# Fitting a nanobody to the helices and loops of an ArsR regulator

How can a binder cover exposed hydrophobic side chains while also satisfying the charges and backbone groups beside them? That was the problem posed by this site on an ArsR family transcriptional regulator from Sebaldella termitidis, where leucines, isoleucines and a tyrosine lay among lysines, an arginine and aspartates. All the structures and binding outcomes here were computed, not measured.

The target sequence was: MEQILGEKMINKKEITELAELFKIFSSETRLKILYLLIDTEMCVHDIAKLINMNQSAVSHQLAVLREAHLVRYERKGRVLFYSLKKSYVRKVLTQIIETKNSEVEK

The starting nanobody was: EVQLVESGGGLVQAGGSLRLSCAASGSIAGSLSLRWYRQAPGKQRELVASILPFNIALYVDSVKGRFTISRDNAENTLYLQMNSLKPEDTAVYYCWDSEAPRRGGNYWGQGTQVTVSS

Co-folded model of the target and the binder:
Amino acid sequence: MEQILGEKMINKKEITELAELFKIFSSETRLKILYLLIDTEMCVHDIAKLINMNQSAVSHQLAVLREAHLVRYERKGRVLFYSLKKSYVRKVLTQIIETKNSEVEK
Amino acid sequence: EVQLVESGGGLVQAGGSLRLSCAASGSIAGSLSLRWYRQAPGKQRELVASILPFNIALYVDSVKGRFTISRDNAENTLYLQMNSLKPEDTAVYYCWDSEAPRRGGNYWGQGTQVTVSS
């Protein structure tokens, strides 16, 4: 039905969801975490070491991502392992890269 | 069928340097994450470094300041420059590409051996 974006409207629910998603992506730290979790899982300790932040700060960022339903965790013993929850996160991250590659090839 | 191929490993004295290459048969320009892992004898494979979009490079503590991950999208090659090598760096090194399965390949290359003698 919606074939042409010019005169066709993205429905209000979809644009609101997109806006909320971009609010989540407005953080360098959260973007790093999301890219690190592509096709893998990591505990807070490993994420913190990789992005050079303390564990409590990383845990806070993961809580923001979890509240947004972008990540999930699984307890393995005393350790929580985080992974991406929704498949569309991969699509958004892919789109960002495709856009940048079309502008800058190095 | 077409895969990632690591090269550049070898035997080196402690304090020395090696540059590892990972040649991809397809484009790496769209890869969301490219990584180097290593596996020492009797140990599990561990992450060493990751390069994210916009050339954001991330490293585990044990290699920060000594290793540099980089990529050349025109040559479809991922690199790991390893300086100030220590015996503890001895391992088989593997590259990993988040998008390789979408090109009919495997996430992993076959590995290249790095041996650091004291």
């Amino acid at each position: 039905m919606e074939q042409i974006l010019g005169e066709k409207m993205i429905n209000k629910k979809e644009i609101t969801e997109l806006a909320e998603l971009f609010k989540i992506f407005s953080s360098e730290t959260r973007l790093k975490i999301l890219y690190l979790l592509i096709d893998t899982e990591m505990c807070v300790h490993d994420i913190a070491k990789l992005i050079n932040m303390n564990q409590s700060a990383v845990s806070h960022q993961l809580a923001v991502l979890r509240e947004a339903h972008l990540v999930r965790y699984e307890r393995k013993g005393r350790v929580l392992f985080y992974s991406l929850k929704k498949s569309y996160v991969r699509k958004v991250l892919t789109q960002i890269i495709e856009t940048k590659n079309s502008e800058v090839e190095k | 069928e077409v895969q990632l191929v690591e090269s550049g490993g070898g035997l080196v004295q402690a304090g020395g340097s090696l540059r590892l290459s990972c040649a991809a048969s397809g484009s790496i320009a769209g890869s969301l994450s490219l990584r180097w892992y290593r596996q020492a004898p009797g140990k599990q494979r561990e992450l060493v470094a990751s390069i994210l979009p916009f050339n954001i490079a991330l490293y585990v503590d044990s290699v920060k300041g000594r290793f540099t991950i980089s990529r050349d999208n025109a040559e479809n090659t991922l690199y790991l420059q390893m300086n100030s090598l220590k015996p503890e760096d001895t391992a088989v090194y593997y590259c990993w590409d988040s998008e390789a399965p979408r090109r009919g390949g495997n996430y992993w290359g076959q590995g290249t051996q790095v041996t650091v003698s004291s």

Residues were numbered sequentially along each chain, without an antibody numbering scheme. Every swap was made in the binder, and each mutant was built on, and compared with, the best design so far, called the reference.

## CDR2 and the helical surface

L58Y was predicted to weaken binding. Binder L58, in CDR2, had rested against target L36 and L50, and with tyrosine there the complex could not be modelled reliably. A larger, rigid ring may have fitted poorly against those leucines.

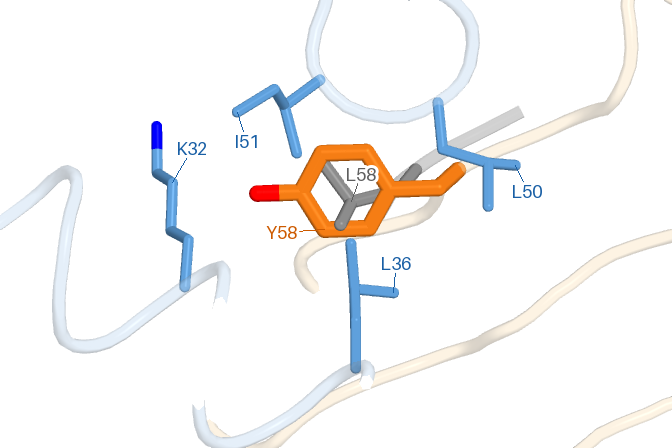
L58Y is shown with target K32, L36, L50 and I51, with the old side chain gray, the new one orange and the target residues blue. In every panel, a dashed line is a polar contact in that particular model; the description keeps to bonds found in a majority of the models.

P53L with F54L ranked far lower. Binder P53 had lain against target Y35 and I97, and binder F54 against target K100, but the mutant found no convincing placement. Leucine kept both positions hydrophobic, so shape or loop rigidity probably mattered, though neither swap could be blamed alone.

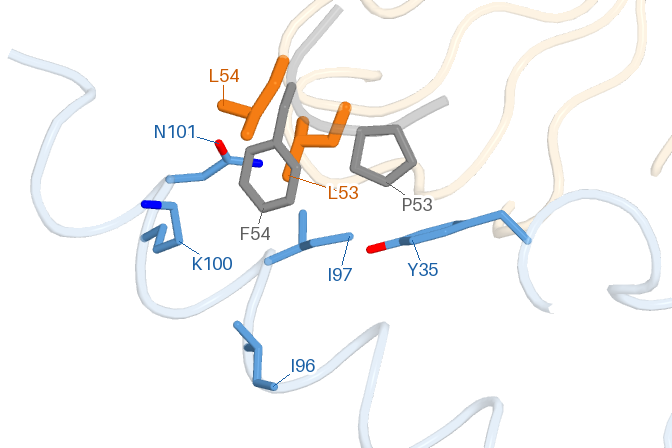
P53L and F54L are shown with target Y35, I96, I97, K100 and N101.

Pairing L32K with P53L also sharply reduced predicted binding, and the pose was uncertain. Binder L32, in CDR1, had nestled among target Y35, I38, R90, L93, T94 and I97. A positive charge in that largely hydrophobic patch could have been costly, as could losing the proline.

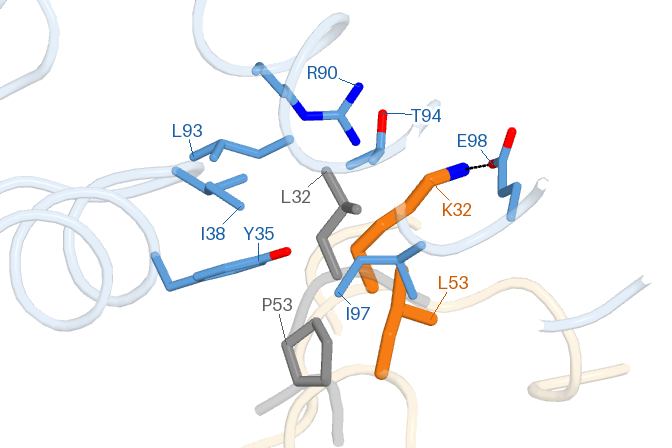
L32K and P53L are shown with target residues including Y35, I38, R90 and I97.

S50N improved predicted binding and became the reference. The binder's CDR2 serine had only grazed target L36, whereas asparagine packed against it. The longer side chain plausibly filled a small gap.

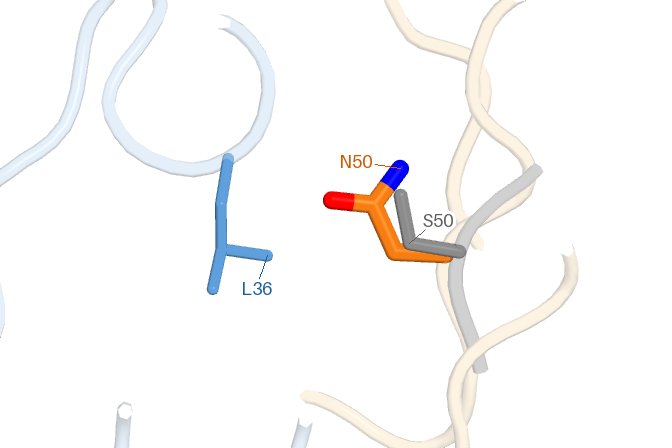
S50N is shown beside target L36.

## CDR1 and the target backbone

R35Y with P53R was predicted to weaken binding greatly. Binder R35 had hydrogen-bonded to the backbone of target L36 and I38 and touched target T40. No dependable pose emerged, but tyrosine could hardly have copied arginine's hydrogen bonds, and the other swap put a charge where proline had met target Y35 and I97.

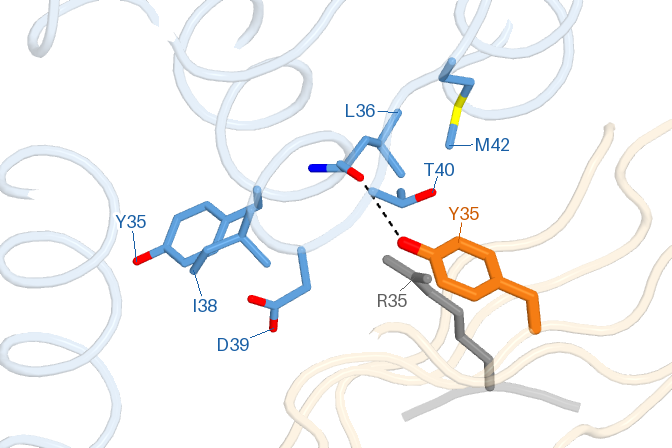
R35Y is shown with target residues including L36, I38, T40 and M42.

L32Y with R35N ranked far below the reference, again without a trustworthy pose. One swap enlarged the binder leucine facing target I38 and I97, while the other shortened the side chain that had reached the target backbone. Crowding, lost reach or both may have been responsible.

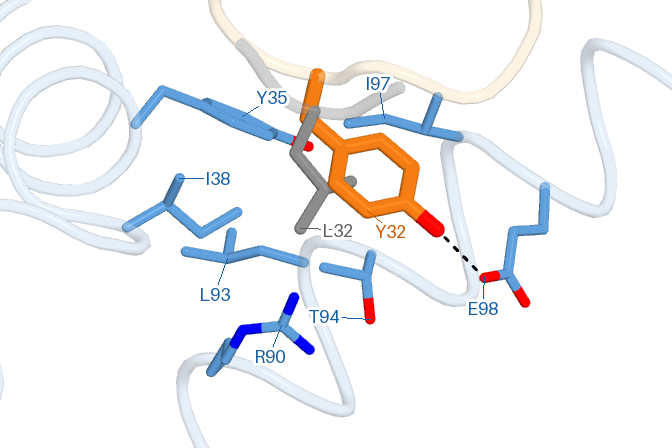
L32Y is shown with target residues including Y35, I38, L93 and I97.

S33N with R102K was predicted to strengthen binding, and both swaps were carried forward. Binder S33 had scarcely reached target Y35 and I38, but asparagine hydrogen-bonded to the backbone of target Y35, L36 and I38 and packed against L36. An amide seemed well suited to this spot, where a helix gave way to a loop and backbone groups were available. In CDR3, binder K102 formed a salt bridge with target D39, while staying near the like charge of target R90.

The interface also shifted. Binder R35 met target M42, binder L47 met target D46, and binder E46 formed a salt bridge with target K49, while binder L32 let go of target Y35, R90 and L93. This mutant alone could not divide the credit between its swaps.

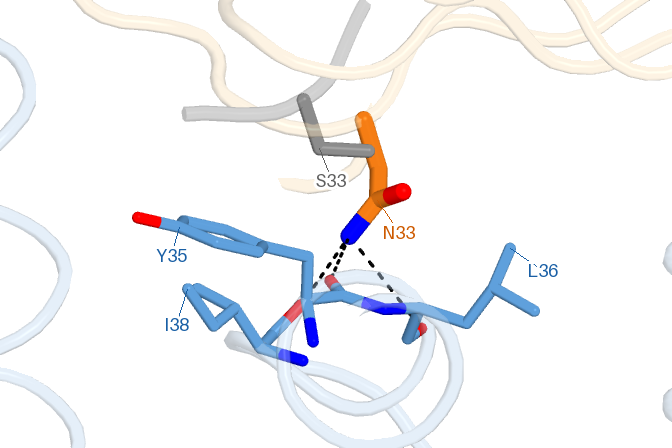
S33N is shown with target Y35, L36 and I38.

## The periphery and the target's loop

Y59W ranked lower than this new reference. Either ring at this CDR2 position merely brushed target K49 and L50, so local contacts did not explain the drop. Farther away, binder F54 lost its contact with target Y35.

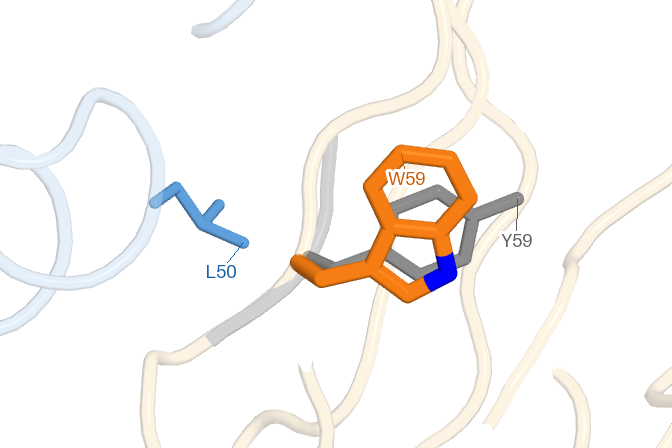
Y59W is shown beside target L50.

N106P left predicted binding about the same and was not kept. Neither residue at this CDR3 position engaged the target consistently. Binder F54 parted from target Y35 here too, so that loss alone was unlikely to explain the previous result.

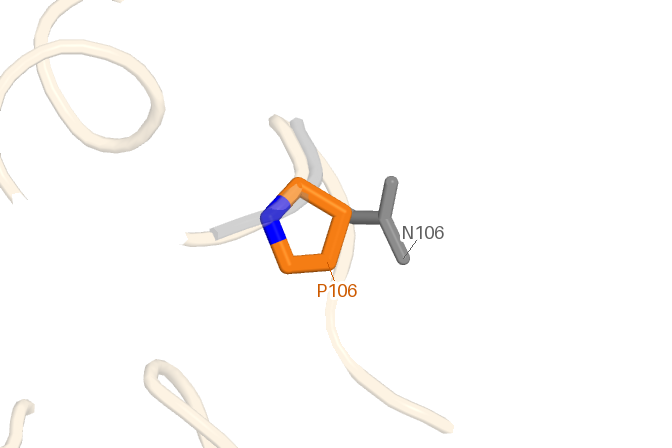
N106P is shown with no target residue close enough to be drawn.

With R35F, predicted binding was reduced. The binder's arginine had hydrogen-bonded to the backbone of target L36 and leaned on target M42, whereas phenylalanine only skimmed target T40 and L50. The salt bridge from binder E46 to target K49 also disappeared, as did the packing of binder W96 against target T40. A ring with no hydrogen-bond donor was apparently a poor substitute for a long, polar side chain.

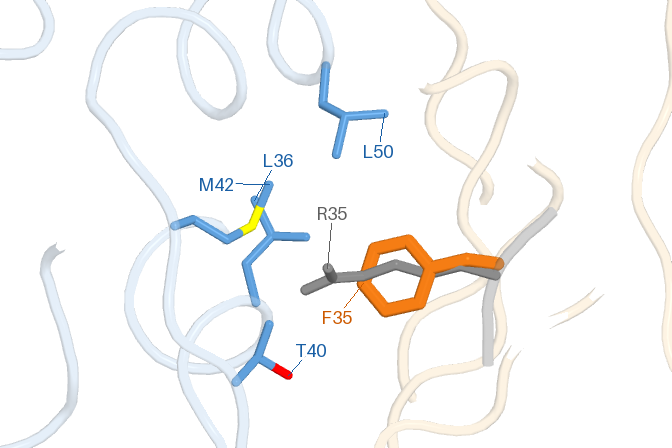
R35F is shown with target L36, T40, M42 and L50.

Y59N with E99Q ranked higher and became the reference. Binder E99, in CDR3, had formed a salt bridge with target R90, but it also sat near the negative charge of target D39. Glutamine gave up the bridge and hydrogen-bonded to that aspartate, plausibly turning a repulsion into an attraction. Binder N59 made only glancing contact with target K49, L50 and N52, and binder L52 gained contact with target K32. Glutamine offered the clearer explanation, but it was not tested alone.

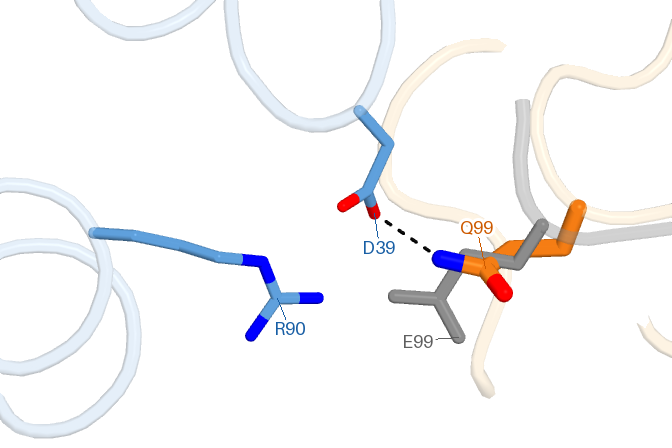
E99Q is shown with target D39 and R90.

Restoring two starting residues, through N50S and Q99E, lowered predicted binding. Binder S50 still touched target L50 but no longer L36, and binder E99 again bridged to target R90 while sitting near D39. Although binder R35 regained its hydrogen bond to the backbone of target L36, binder N33 lost its packing on that leucine and its bond to target I38. Binder F54 also left target I96. The result supported the two amides as a pair, without separating them.

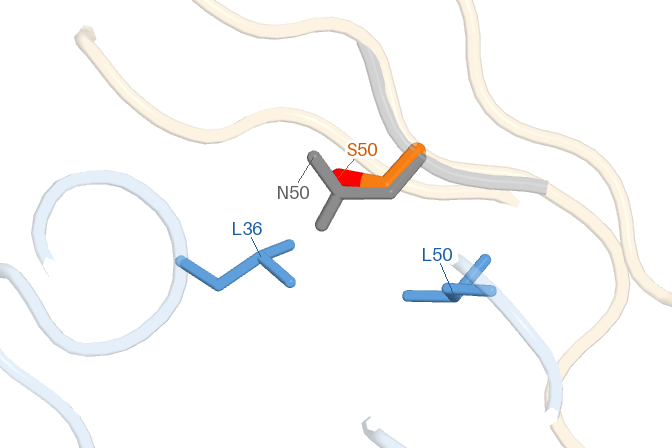
N50S is shown with target L36 and L50.

## The CDR2 face and the CDR3 flank

N50Y with F54V ranked far lower and could not be placed with confidence. Binder N50 had fitted against target L36 and L50, and binder F54 by now lay across target Y35, I96, I97 and K100. Tyrosine may have overfilled the first site, or valine underfilled the second.

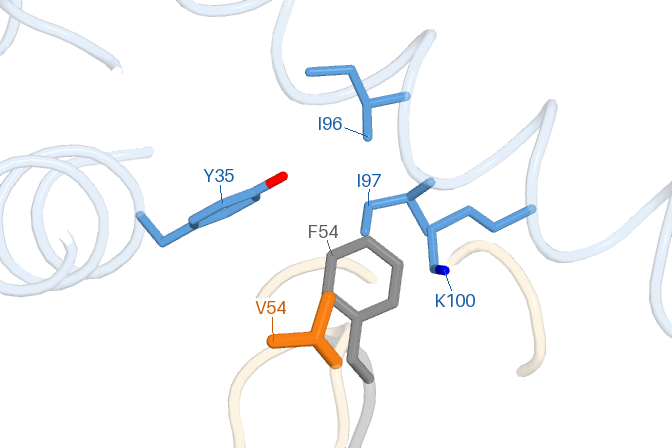
F54V is shown with target Y35, I96, I97 and K100.

Predicted binding was essentially unchanged by I56V with K102R, so the reference stood. Neither isoleucine nor valine at binder position 56 held a lasting contact, and arginine, like lysine, left a positive charge near target R90.

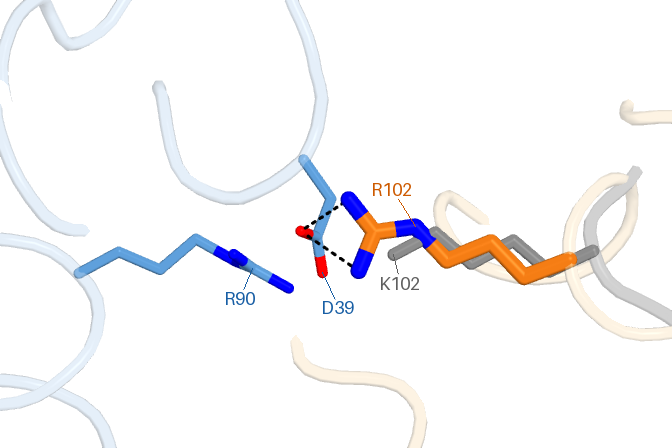
K102R, from the mutant that also carried I56V, is shown with target D39 and R90.

K102R alone ranked level with the reference and was not adopted. The binder's arginine added a salt bridge to target D39 but remained near target R90, which may have offset the attraction. Since lysine and arginine were interchangeable here, S33N looked the likelier source of the earlier gain from S33N with R102K.

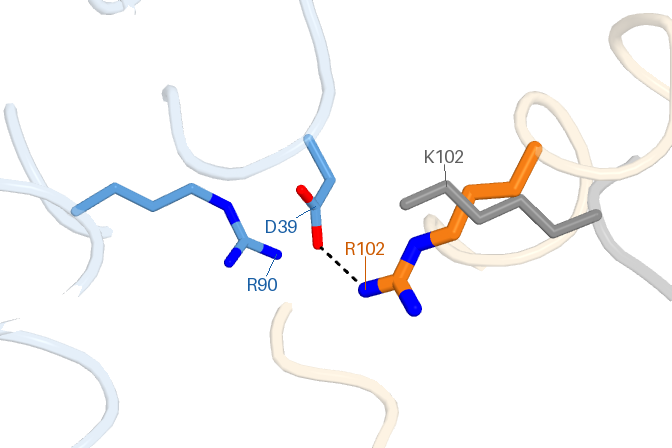
The single swap K102R is shown with target D39 and R90.

## Around target L36 and out to CDR3

N33R with I at position 58, the swap L58I, greatly reduced predicted binding and left the pose unresolved. Binder N33 had bonded to the backbone of target Y35, L36 and I38, while binder L58 had packed against target K32, L36 and L50. Arginine may have been too long for those hydrogen bonds, and isoleucine, which branches closer to the backbone, may have packed differently.

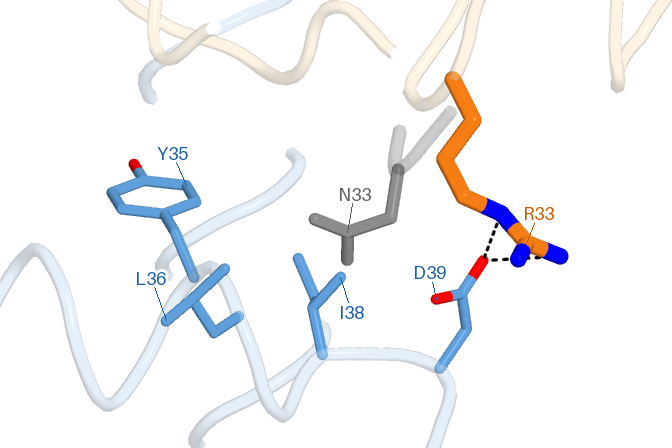
N33R is shown with target Y35, L36, I38 and D39.

R103L made little difference to predicted binding and was set aside. Neither side chain at this CDR3 position kept a steady contact with the target, which probably explained why removing a charge was tolerated.

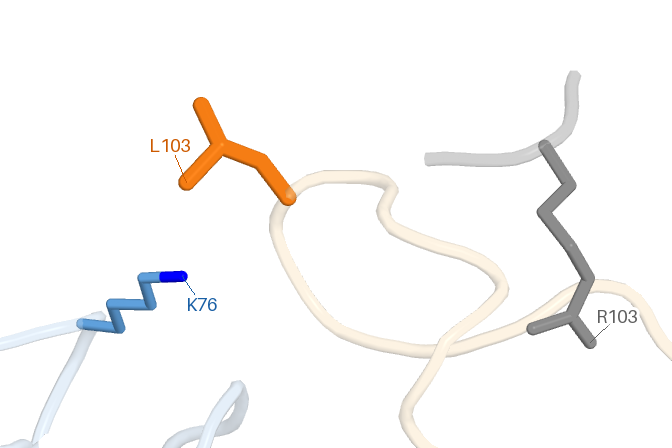
R103L is shown near target K76, with the old binder laid onto the new pose.

L58F was predicted to weaken binding severely. The binder's phenylalanine kept leucine's contacts with target K32, L36 and L50 and even reached target I51. Elsewhere, however, binder L32 lost target I97, binder L52 lost target K32, and binder P53 lost target Y35. The ring may have propped the surfaces apart, a reading consistent with the drop for L58Y.

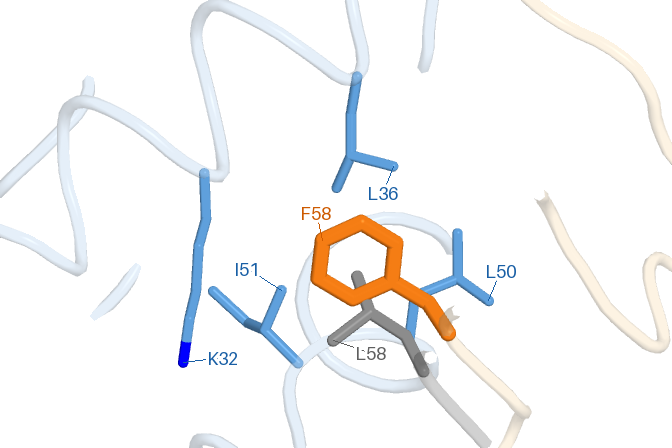
L58F is shown with target K32, L36, L50 and I51.

## The whole interface

The best design carried S33N, S50N, Y59N, E99Q and R102K. It ranked far above the starting nanobody, and its interface was predicted with confidence.

Its sequence was: EVQLVESGGGLVQAGGSLRLSCAASGSIAGSLNLRWYRQAPGKQRELVANILPFNIALNVDSVKGRFTISRDNAENTLYLQMNSLKPEDTAVYYCWDSQAPKRGGNYWGQGTQVTVSS

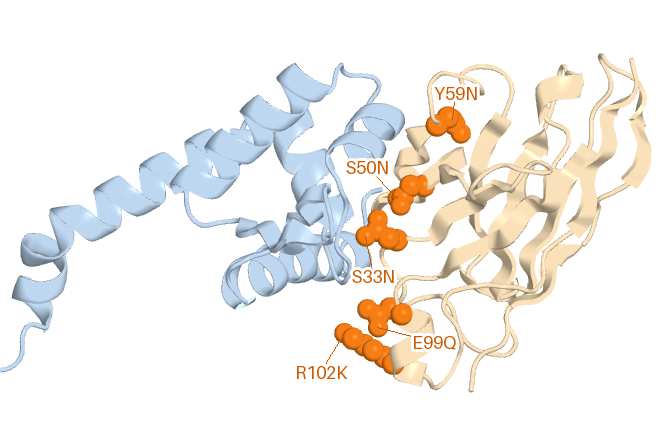
The final complex is shown with the target pale blue, the binder pale orange and the side chains that differ from the start as orange spheres.

What, then, did this target want? The predictions favored a closely fitted hydrophobic surface, with binder L32, P53 and F54 covering the patch around target Y35, I38 and I97, and binder L52 and L58 beside target K32 and L36. The evidence for leucine at binder position 58 was the most direct, since positions 32, 53 and 54 were changed only in double mutants and 52 was never changed.

Around that surface, they favored amides on the binder: N33 for the target backbone, N50 to reach target L36, and neutral Q99 beside target D39. They also favored keeping the long, polar R35 of the binder, whose framework added a salt bridge from E46 to target K49.

The changes to avoid, by these predictions, were aromatic rings at binder positions 35 and 58, tryptophan at 59, and paired swaps that disturbed the hydrophobic patch. The swaps tried at binder positions 56, 103 and 106, and the choice of lysine or arginine at 102, mattered little. An added contact did not by itself improve predicted binding, so each had to be weighed against what happened across the rest of the interface.